The target is a CBS domain-containing protein from a Saprospiraceae bacterium.

Target sequence: MLSKTPISQIMTKDVVVLDINDNLTEAERVFGNRSLRHAPVLDNGQVVGMLSLVDLRRNLQVDDQPEAFMRASRVGDLMTPDPVSVQVNASVLEVASIFTGDDFHAIPVLEGDRIAGIVSTTDIIKFLIDSDREGD

Starting binder, a 90-residue minibinder: SNELEEDIEDWEEILEELKERVKNMTEGDVDIVLAIPIMIRKAKAAGNPEIVDELLELLKRAIEKMKKNDKKFSKERIEATEKLFEEVSR

This is the structural model for those sequences.
């Protein structure tokens, strides 16, 4: 039952994060080494933003001198600030409702003020389809 | 790892599963119709207008079934789903 299933059961728990003061060269290495699409951005251990690979790649195509641009630019300059987030005990139903109302692709999951995980629209869809289909 | 799949590679399988669930909707399936608006947003982002059109038709059909079975679906749920249809139809 989606209203009783906590999001912590489907979230990605080993979250790879960025710091707000990382430069884009550092961010690109993090995305490139891991097939990541989204990363939470932290400031002093608290989630302050989200950065997507699409956002990063779009900005790399703006300048003919990408290395200088990447070193001068900070993750905080490109991130989406103040992202919608949920707590680990939020239900799958609550998170699905958030995704129906907006074009978010992923949201951070928190335990108190600390990052605990990340959940994507793909995670929600796969759970809704695979869990019901298996019936087991 | 927060390796997230943004592309859905099995669109046809998921679409067929959603069609089957809408065809046989029961009270227990009301929450699965939340998947359809999410899929519409993802199909639009992926540039797949044929899938968008199929999902829009499916959502409309789901709303029609919810209205015909009003003992199991609240008016508030039906109206919220209709609002979502209008939002994702743009």
């Amino acid at each position: 039952m989606l209203s009783k299933t906590p999001i912590s059961q489907i979230m990605t728990k080993d979250v790879v994060v960025l710091d707000i003061n990382d430069n884009l060269t550092e961010a690109e290495r993090v995305f490139g080494n891991r097939s990541l699409r989204h990363a939470p951005v932290l400031d002093n251990g608290q989630v302050v933003g989200m950065l997507s690979l699409v956002d990063l790649r779009r900005n790399l195509q703006v300048d003919d001198q990408p290395e200088a641009f990447m070193r001068a630019s900070r993750v905080g300059d490109l991130m989406t600030p103040d992202p919608v987030s949920v707590q680990v005990n939020a239900s799958v139903l609550e998170v699905a409702s958030i995704f129906t109302g907006d074009d978010f692709h992923a949201i951070p999951v928190l335990e108190g003020d600390r990052i605990a995980g990340i959940v994507s629209t793909t995670d929600i869809i796969k759970f809704l389809i695979d869990s019901d289909r298996e019936g087991d | 790892s927060n390796e997230l799949e943004e592309d859905i590679e099995d669109w046809e399988e998921i679409l067929e599963e959603l069609k089957e669930r809408v065809k046989n909707m029961t009270e227990g399936d009301v929450d699965i119709v939340l998947a359809i608006p999410i899929m519409i947003r993802k199909a639009k982002a992926a540039g797949n207008p044929e899938i968008v059109d199929e999902l829009l038709e499916l959502l409309k059909r789901a709303i029609e079934k919810m209205k015909k079975n009003d003992k199991k679906f609240s008016k508030e749920r039906i109206e919220a789903t209709e609002k979502l249809f209008e939002e994702v139809s743009r």

Every structure and outcome here is a model's prediction, and none has been checked by experiment.

The first step is R41->K, in the binder's second helix. R41 hydrogen-bonds to the backbone of target T100, rests against D102 and forms a salt bridge with D103. Is this variant worth pursuing for binding?

Prediction: Not for binding, which is computed to be about unchanged, so the starting design stays. In a shifted pose, K41 keeps the salt bridge and bonds to the backbones of target T100 and D102. Either positive side chain seems to suit this spot.

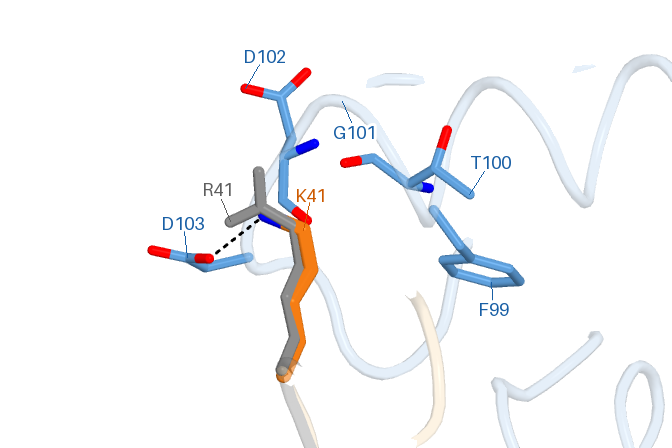
R41->K beside target T100, D102 and D103, with the old side chain in gray, the new one in orange and target residues in blue. Throughout, dashed lines are the polar contacts of just the one model drawn; some don't hold up in repeat predictions, and the text doesn't count them.

Now take I14->L/R21->H/D31->V. In the binder's first helix, I14 touches target I129, while R21 bonds to the I129 backbone and pairs with the charge of D132. Binder D31, in the second helix, lies against target L2. True or false: these substitutions would boost predicted affinity?

Prediction: False; modelled affinity goes down. The binder repositions, with L14 on target I125 and K126, and both H21 and V31 against target D132. Losing the arginine's hydrogen bond and salt bridge is a plausible cost, though the three effects cannot be separated.

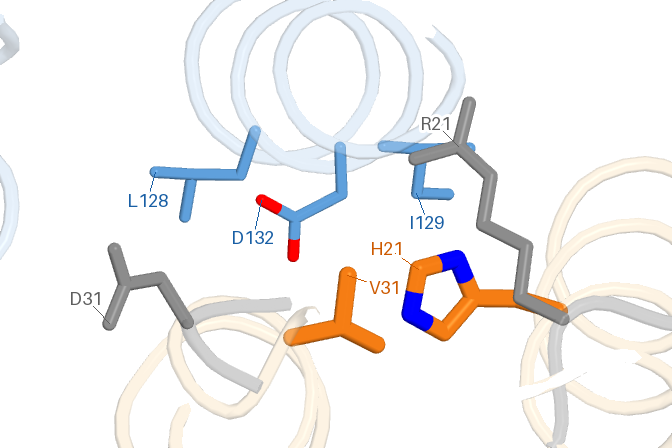
R21->H and D31->V near target L128, I129 and D132, with the old binder laid onto the new pose.

Binder L4, in the opening loop, touches target H38 and I118; D31 meets target L2, and R41 engages target T100, D102 and D103. If you tried L4->N/D31->I/R41->K, what outcome would you anticipate?

Prediction: Essentially no change in computed binding, and the set is not kept. I31 reaches the hydrophobic target residues V92, L93 and L128, N4 lies against target R37, and K41 bonds to the target backbone at F99, T100 and D102. A gain at position 31 might be offset by a loss at position 4.

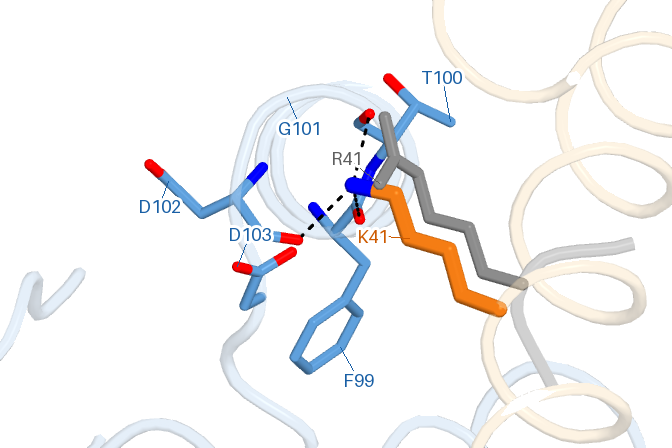
R41->K with the target stretch from F99 to D103.

Consider N2->L/E17->Q/P37->Y. The binder's loop residue N2 bonds to the backbone of target H38, its first-helix E17 touches target I129, and its second-helix P37 touches target T100. Does this step reduce how well the binder is expected to hold on?

Prediction: Yes, the modelled hold is reduced. Q17 and Y37 keep the same partners, but binder L2 only grazes target R57, and the altered pose breaks the salt bridge from R41 to target D103. The lost polar contacts may outweigh those gained elsewhere.

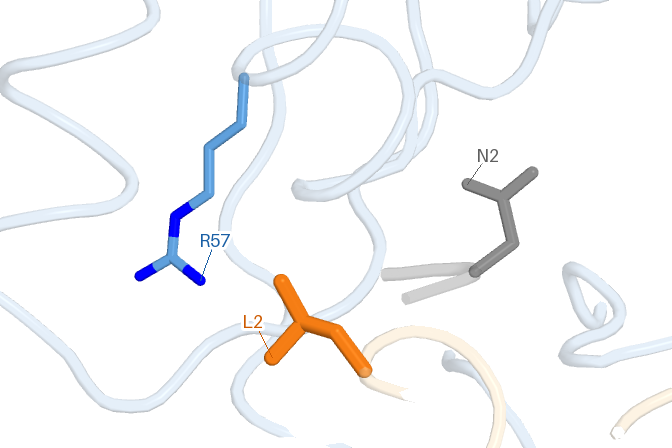
N2->L near target R57, with the old binder overlaid on the new pose.

Binder I38, midway along the second helix, sits among target A96, F99, T100, T121 and I125. So if we introduce I38->E, does predicted binding go down?

Prediction: Yes, it is computed to drop steeply, and the binder can no longer be placed on the target with confidence. The likely reason is that a charged carboxylate pays heavily to leave water for a largely nonpolar pocket with no opposite charge.

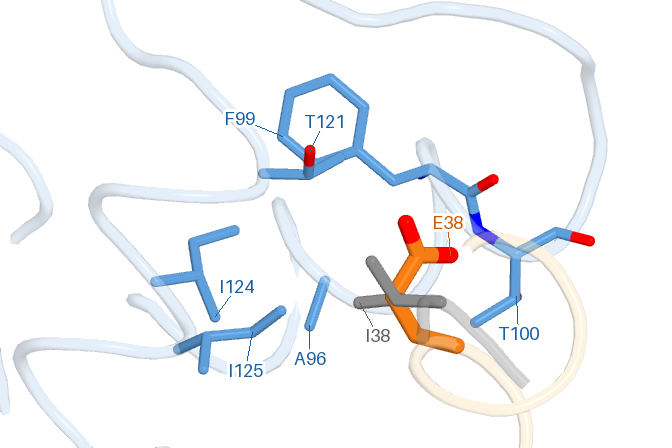
I38->E among target A96, F99, T100, T121, I124 and I125.

Next comes D31->L alone, replacing a binder aspartate whose only contact is target L2. Is it correct to say that this variant outperforms the best design so far?

Prediction: Correct; it is expected to bind better, and it is carried forward. L31 keeps target L2 and adds S3, V92, L93 and L128, although the pose shifts and R41 loses its salt bridge. Leucine probably covers this hydrophobic patch as aspartate cannot. Valine and isoleucine brought no gain here, but they differ in shape and came with other substitutions.

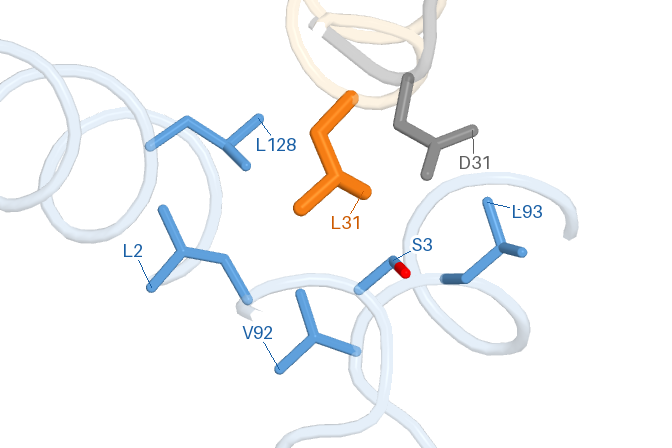
D31->L with target L2, S3, V92, L93 and L128.

On this new background, try N2->F/M39->Y/A45->Y. Binder N2 now has no stable partner; in the second helix, M39 touches target I125 and A45 just brushes target H105. Is this variant worth pursuing?

Prediction: No, it is modelled to bind far worse. F2 reaches target V54 and R58, Y39 stays on I125 and Y45 meets H105, but the binder moves and its E17 and L18 leave target I129. One or more of the bulky rings may push the helices out of place.

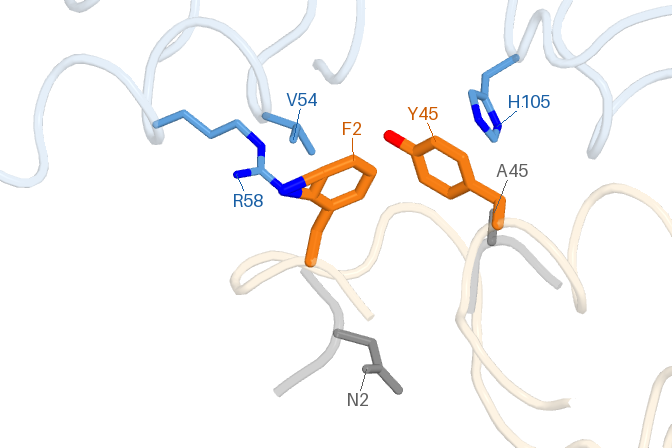
A45->Y and N2->F near target V54, R58 and H105.

In the best design so far, N2 lacks a steady contact, R41 bonds to the backbone of target T100, and neighbouring K42 bonds to target T121 and T122. True or false: N2->F/R41->K/K42->E would raise predicted affinity?

Prediction: False; computed affinity stays level, and the set is dropped. F2 finds no lasting partner, K41 bonds to the backbones of target T100 and D102, and E42 bonds to target H105 and T121. Position 42 may tolerate charge reversal because it still supplies hydrogen bonds.

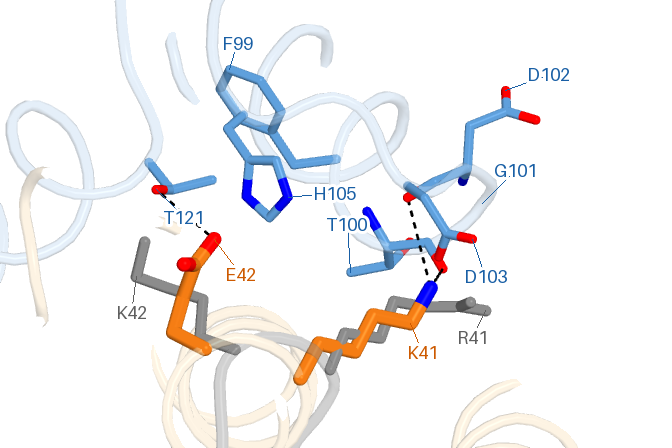
R41->K and K42->E with target F99 to D103, H105 and T121.

Binder P37 and A45 make only glancing contact with target T100 and H105 respectively, and K75, in the fourth helix, has no regular partner. What would you anticipate from P37->N/A45->Y/K75->Q?

Prediction: A decline in modelled binding. The pose changes, N37 settles against target T100, Y45 meets target V54 and H105, and R41 regains its salt bridge. These added contacts do not explain the loss.

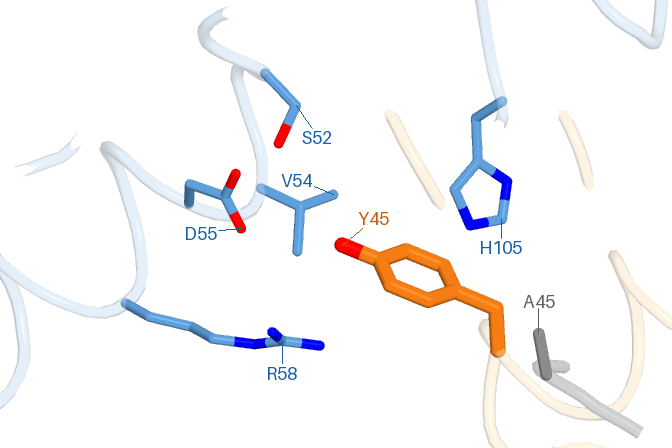
A45->Y near target S52, V54, D55, R58 and H105.

Binder A46 lies in the second helix and makes no consistent contact with the target. May I ask whether A46->L loosens the predicted hold?

Prediction: Yes, the computed hold is weaker. L46 finds no partner either. Elsewhere, binder R21 comes near the like charge of target R133 while R41 recovers its salt bridge, so the contacts offer no clear cause.

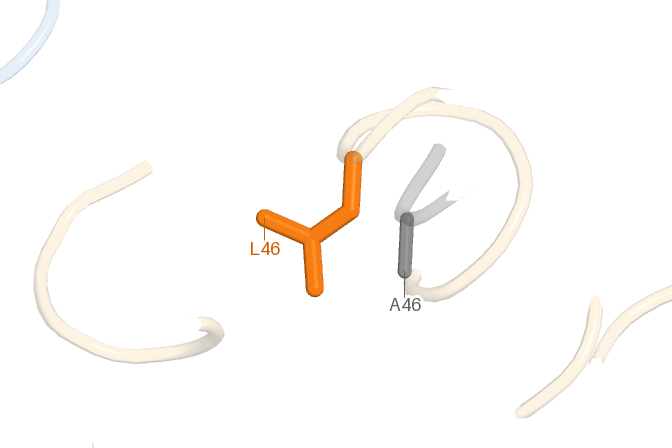
A46->L, with no target residue close enough to be drawn.

Binder L84 reaches from the fourth helix to touch target T100. So if we introduce L84->P, does modelled binding fall?

Prediction: Yes, it is expected to fall sharply. P84 has no stable target contact, and in the shifted pose binder L34 also loses T100. Proline lacks the backbone hydrogen that a helix needs, so it probably disturbs the fold as well as removing a contact.

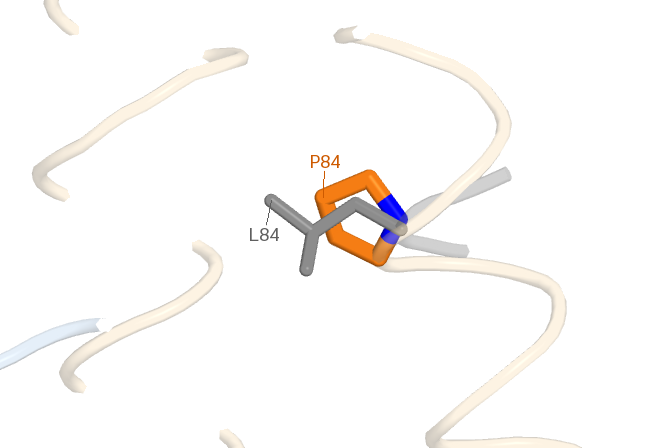
L84->P, with the old binder laid onto the new pose and no target residue near enough to show.

Return to binder R41 and its hydrogen bond to the backbone of target T100. Would it be correct to say that R41->L outperforms the best design so far?

Prediction: Incorrect; predicted binding is far poorer, and no reliable pose emerges. Arginine and lysine can both donate hydrogen bonds to backbone carbonyls and complement the target's acidic D102 and D103. Leucine's side chain does neither, which likely explains the difference.

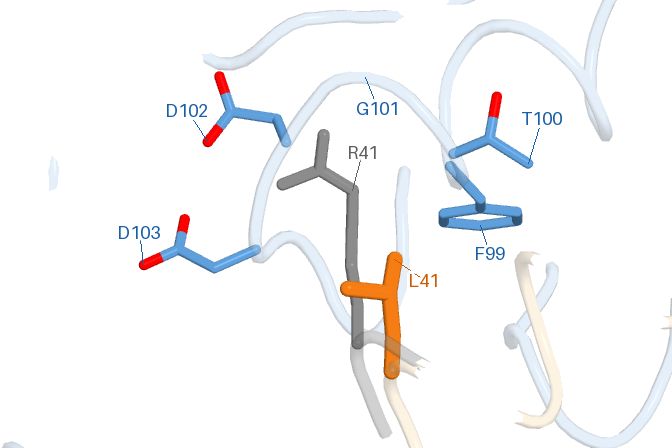
R41->L beside target F99, T100, G101, D102 and D103.

Now consider G28->R/R41->K/E87->Q. Binder G28, in the loop before the second helix, and E87, in the fourth, have no steady partners, while R41 has its bond to target T100. Is this combination worth pursuing?

Prediction: Yes, it is computed to bind better, and all three substitutions join L31 in the best design so far. K41 bonds to the backbones of target F99, T100 and D102, Q87 grazes T100, and R28 has no lasting contact. The extra bonds may help, but lysine alone made no difference in the starting design. The more positive overall charge could also matter, so no single substitution earns the credit.

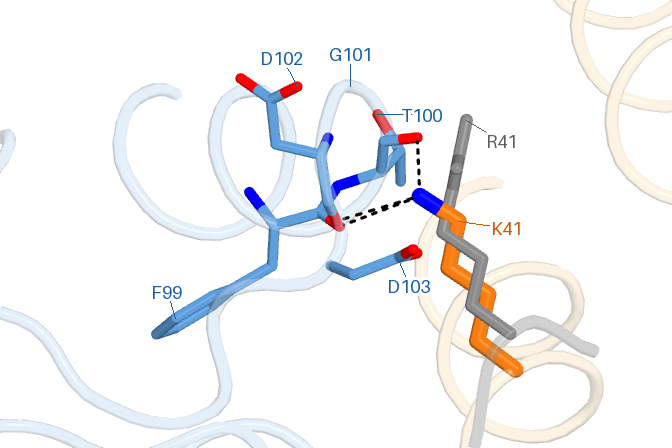
R41->K alongside target F99 through D103.

Binder N2 now lightly touches target T12 and L36, while D7, in the same loop, and A45 have no regular contacts. True or false: N2->F/D7->E/A45->Y would boost expected affinity?

Prediction: False; modelled affinity falls. F2 skims target R57, E7 touches R37 and bonds to T122, and Y45 lies on V54 and H105. Meanwhile the pose shifts, taking binder V30 off target L93 and binder L31 off V92 and F127. The new contacts seem a poor trade for that hydrophobic packing.

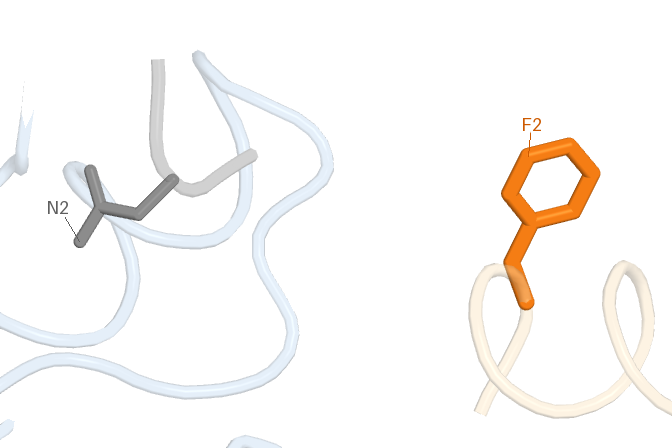
N2->F, with the old binder overlaid on the new pose and no target residue within drawing range.

Binder M39 rests against target I125. If you tried M39->Y by itself, what would you expect?

Prediction: A large decline in computed binding, with no trustworthy placement of the binder. Flexible methionine probably fits a space that a rigid ring cannot. This substitution may also account for much of the loss with N2->F/M39->Y/A45->Y.

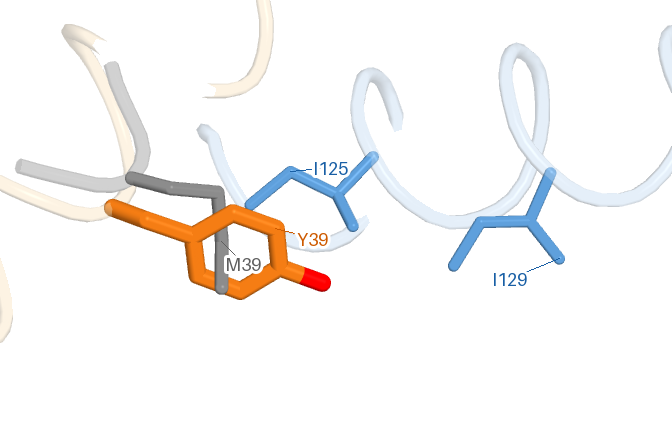
M39->Y beside target I125 and I129.

Binder K42 bonds to target T121 and T122, whereas A45 and the fourth helix's T81 have no stable partners. Does K42->E/A45->Y/T81->A weaken the predicted grip?

Prediction: Yes, the modelled grip weakens. E42 forms a salt bridge with target R37 and bonds to H105 and T121, while Y45 bonds to target S52 and touches V54 and H105. But the binder moves, its V30 and L31 lose target L93 and V92 respectively, and R21 loses a backbone bond to target L128. Since E42 was tolerated earlier, tyrosine is the likelier suspect, though A81 is not ruled out.

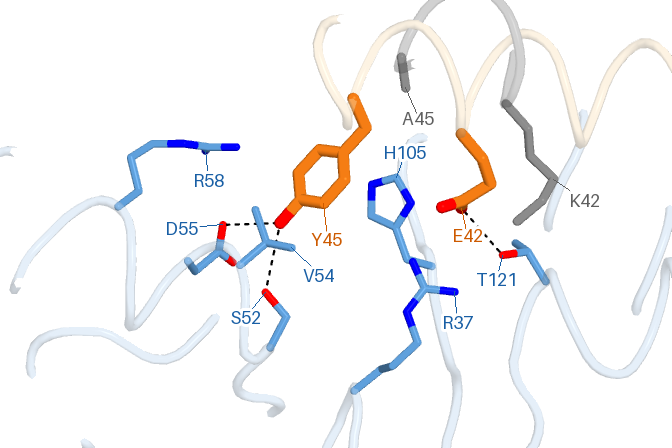
K42->E and A45->Y with target R37, S52, V54, H105 and T121.

Binder N2 still only brushes target T12 and L36. So if we introduce N2->F alone, does predicted binding go down?

Prediction: No, it holds steady in the model, and the substitution is not kept. F2 lies against target V54, R58 and Q61, and binder D7 gains a bond to target T122. Contacts from a presumably flexible chain end may barely repay the cost of pinning it down.

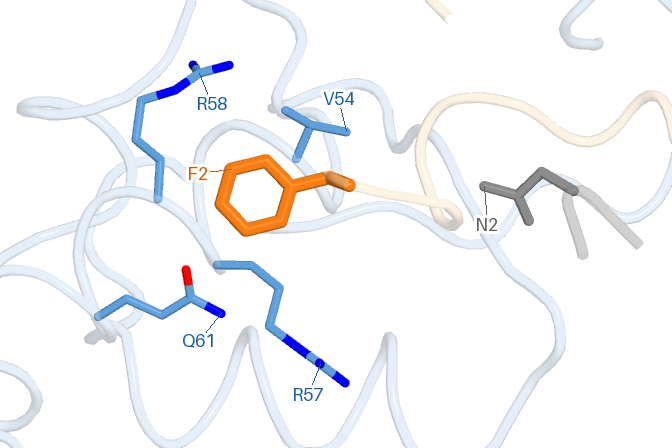
N2->F near target V54, R57, R58 and Q61, with the old binder laid onto the new pose.

Take D7->E/A45->Y/A46->L, at three binder positions without consistent target contacts. Is it correct to say that this variant outperforms the best design so far?

Prediction: Incorrect; it is expected to bind less well. E7 bonds to target H38, Y45 to S52 and D55, and the backbones of Y45 and L46 to R58; all three new residues touch target V54. Yet the pose shifts again, and binder V30, L31 and R21 each lose a contact. Engaging this neighbouring surface apparently draws the binder off a more valuable one.

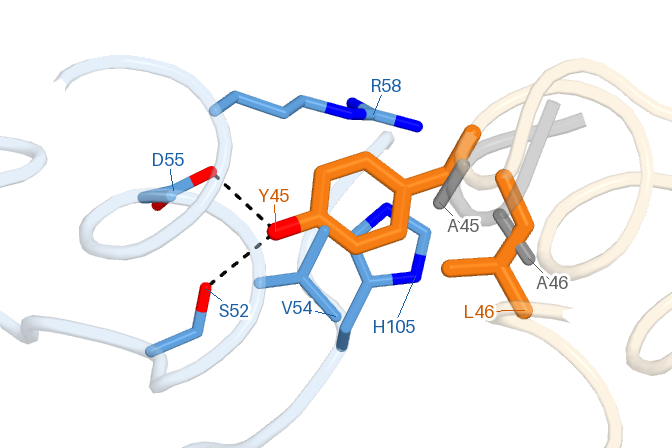
A45->Y and A46->L near target S52, V54, D55, R58 and H105, with the old binder overlaid on the new pose.

The best design overall carries G28->R/D31->L/R41->K/E87->Q. It is predicted to bind better than the start, and its interface is modelled with confidence.

Final sequence: SNELEEDIEDWEEILEELKERVKNMTERDVLIVLAIPIMIKKAKAAGNPEIVDELLELLKRAIEKMKKNDKKFSKERIEATEKLFEQVSR

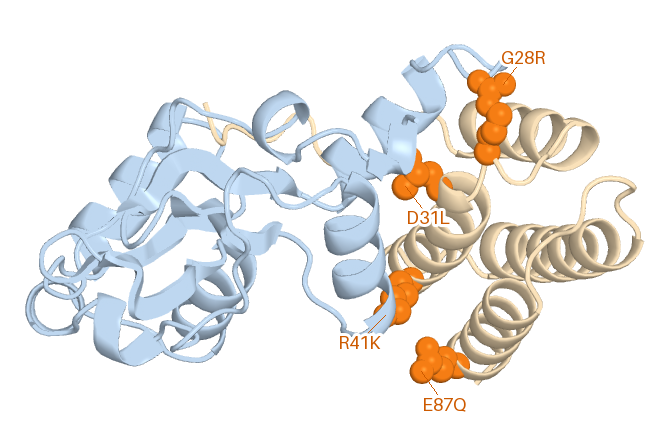
The whole final complex, with the target in pale blue, the binder in pale orange and the side chains that differ from the start as orange spheres.

What, then, does this target want? The predictions favor a hydrophobic face on the binder's second helix, laid across the target helices that carry V92 to T100 and T121 to I129. Leucine at binder position 31, the only substitution to help on its own, covers target V92, F127 and L128. Binder I38 fills the pocket between target A96, F99, T100, T121 and I125, and slender M39 rests on I125. Binder V30, I32 and L34 extend that face, with L84 contributing from the fourth helix.

Around this core, the predictions favor a positive hydrogen-bond donor, lysine or arginine, at binder position 41, facing the target backbone near T100. Position 42 appears to accept either charge while bonding to target T121, and R21 bonds to the target backbone at L128 and I129.

They disfavor glutamate at binder position 38, tyrosine at 39, leucine at 41 or 46, and proline at 84. Every variant with tyrosine at 45 also fares worse, although it is never tried alone. Extra contacts around target V54 bring no predicted gain, and they often come at the expense of the packing by binder V30 and L31.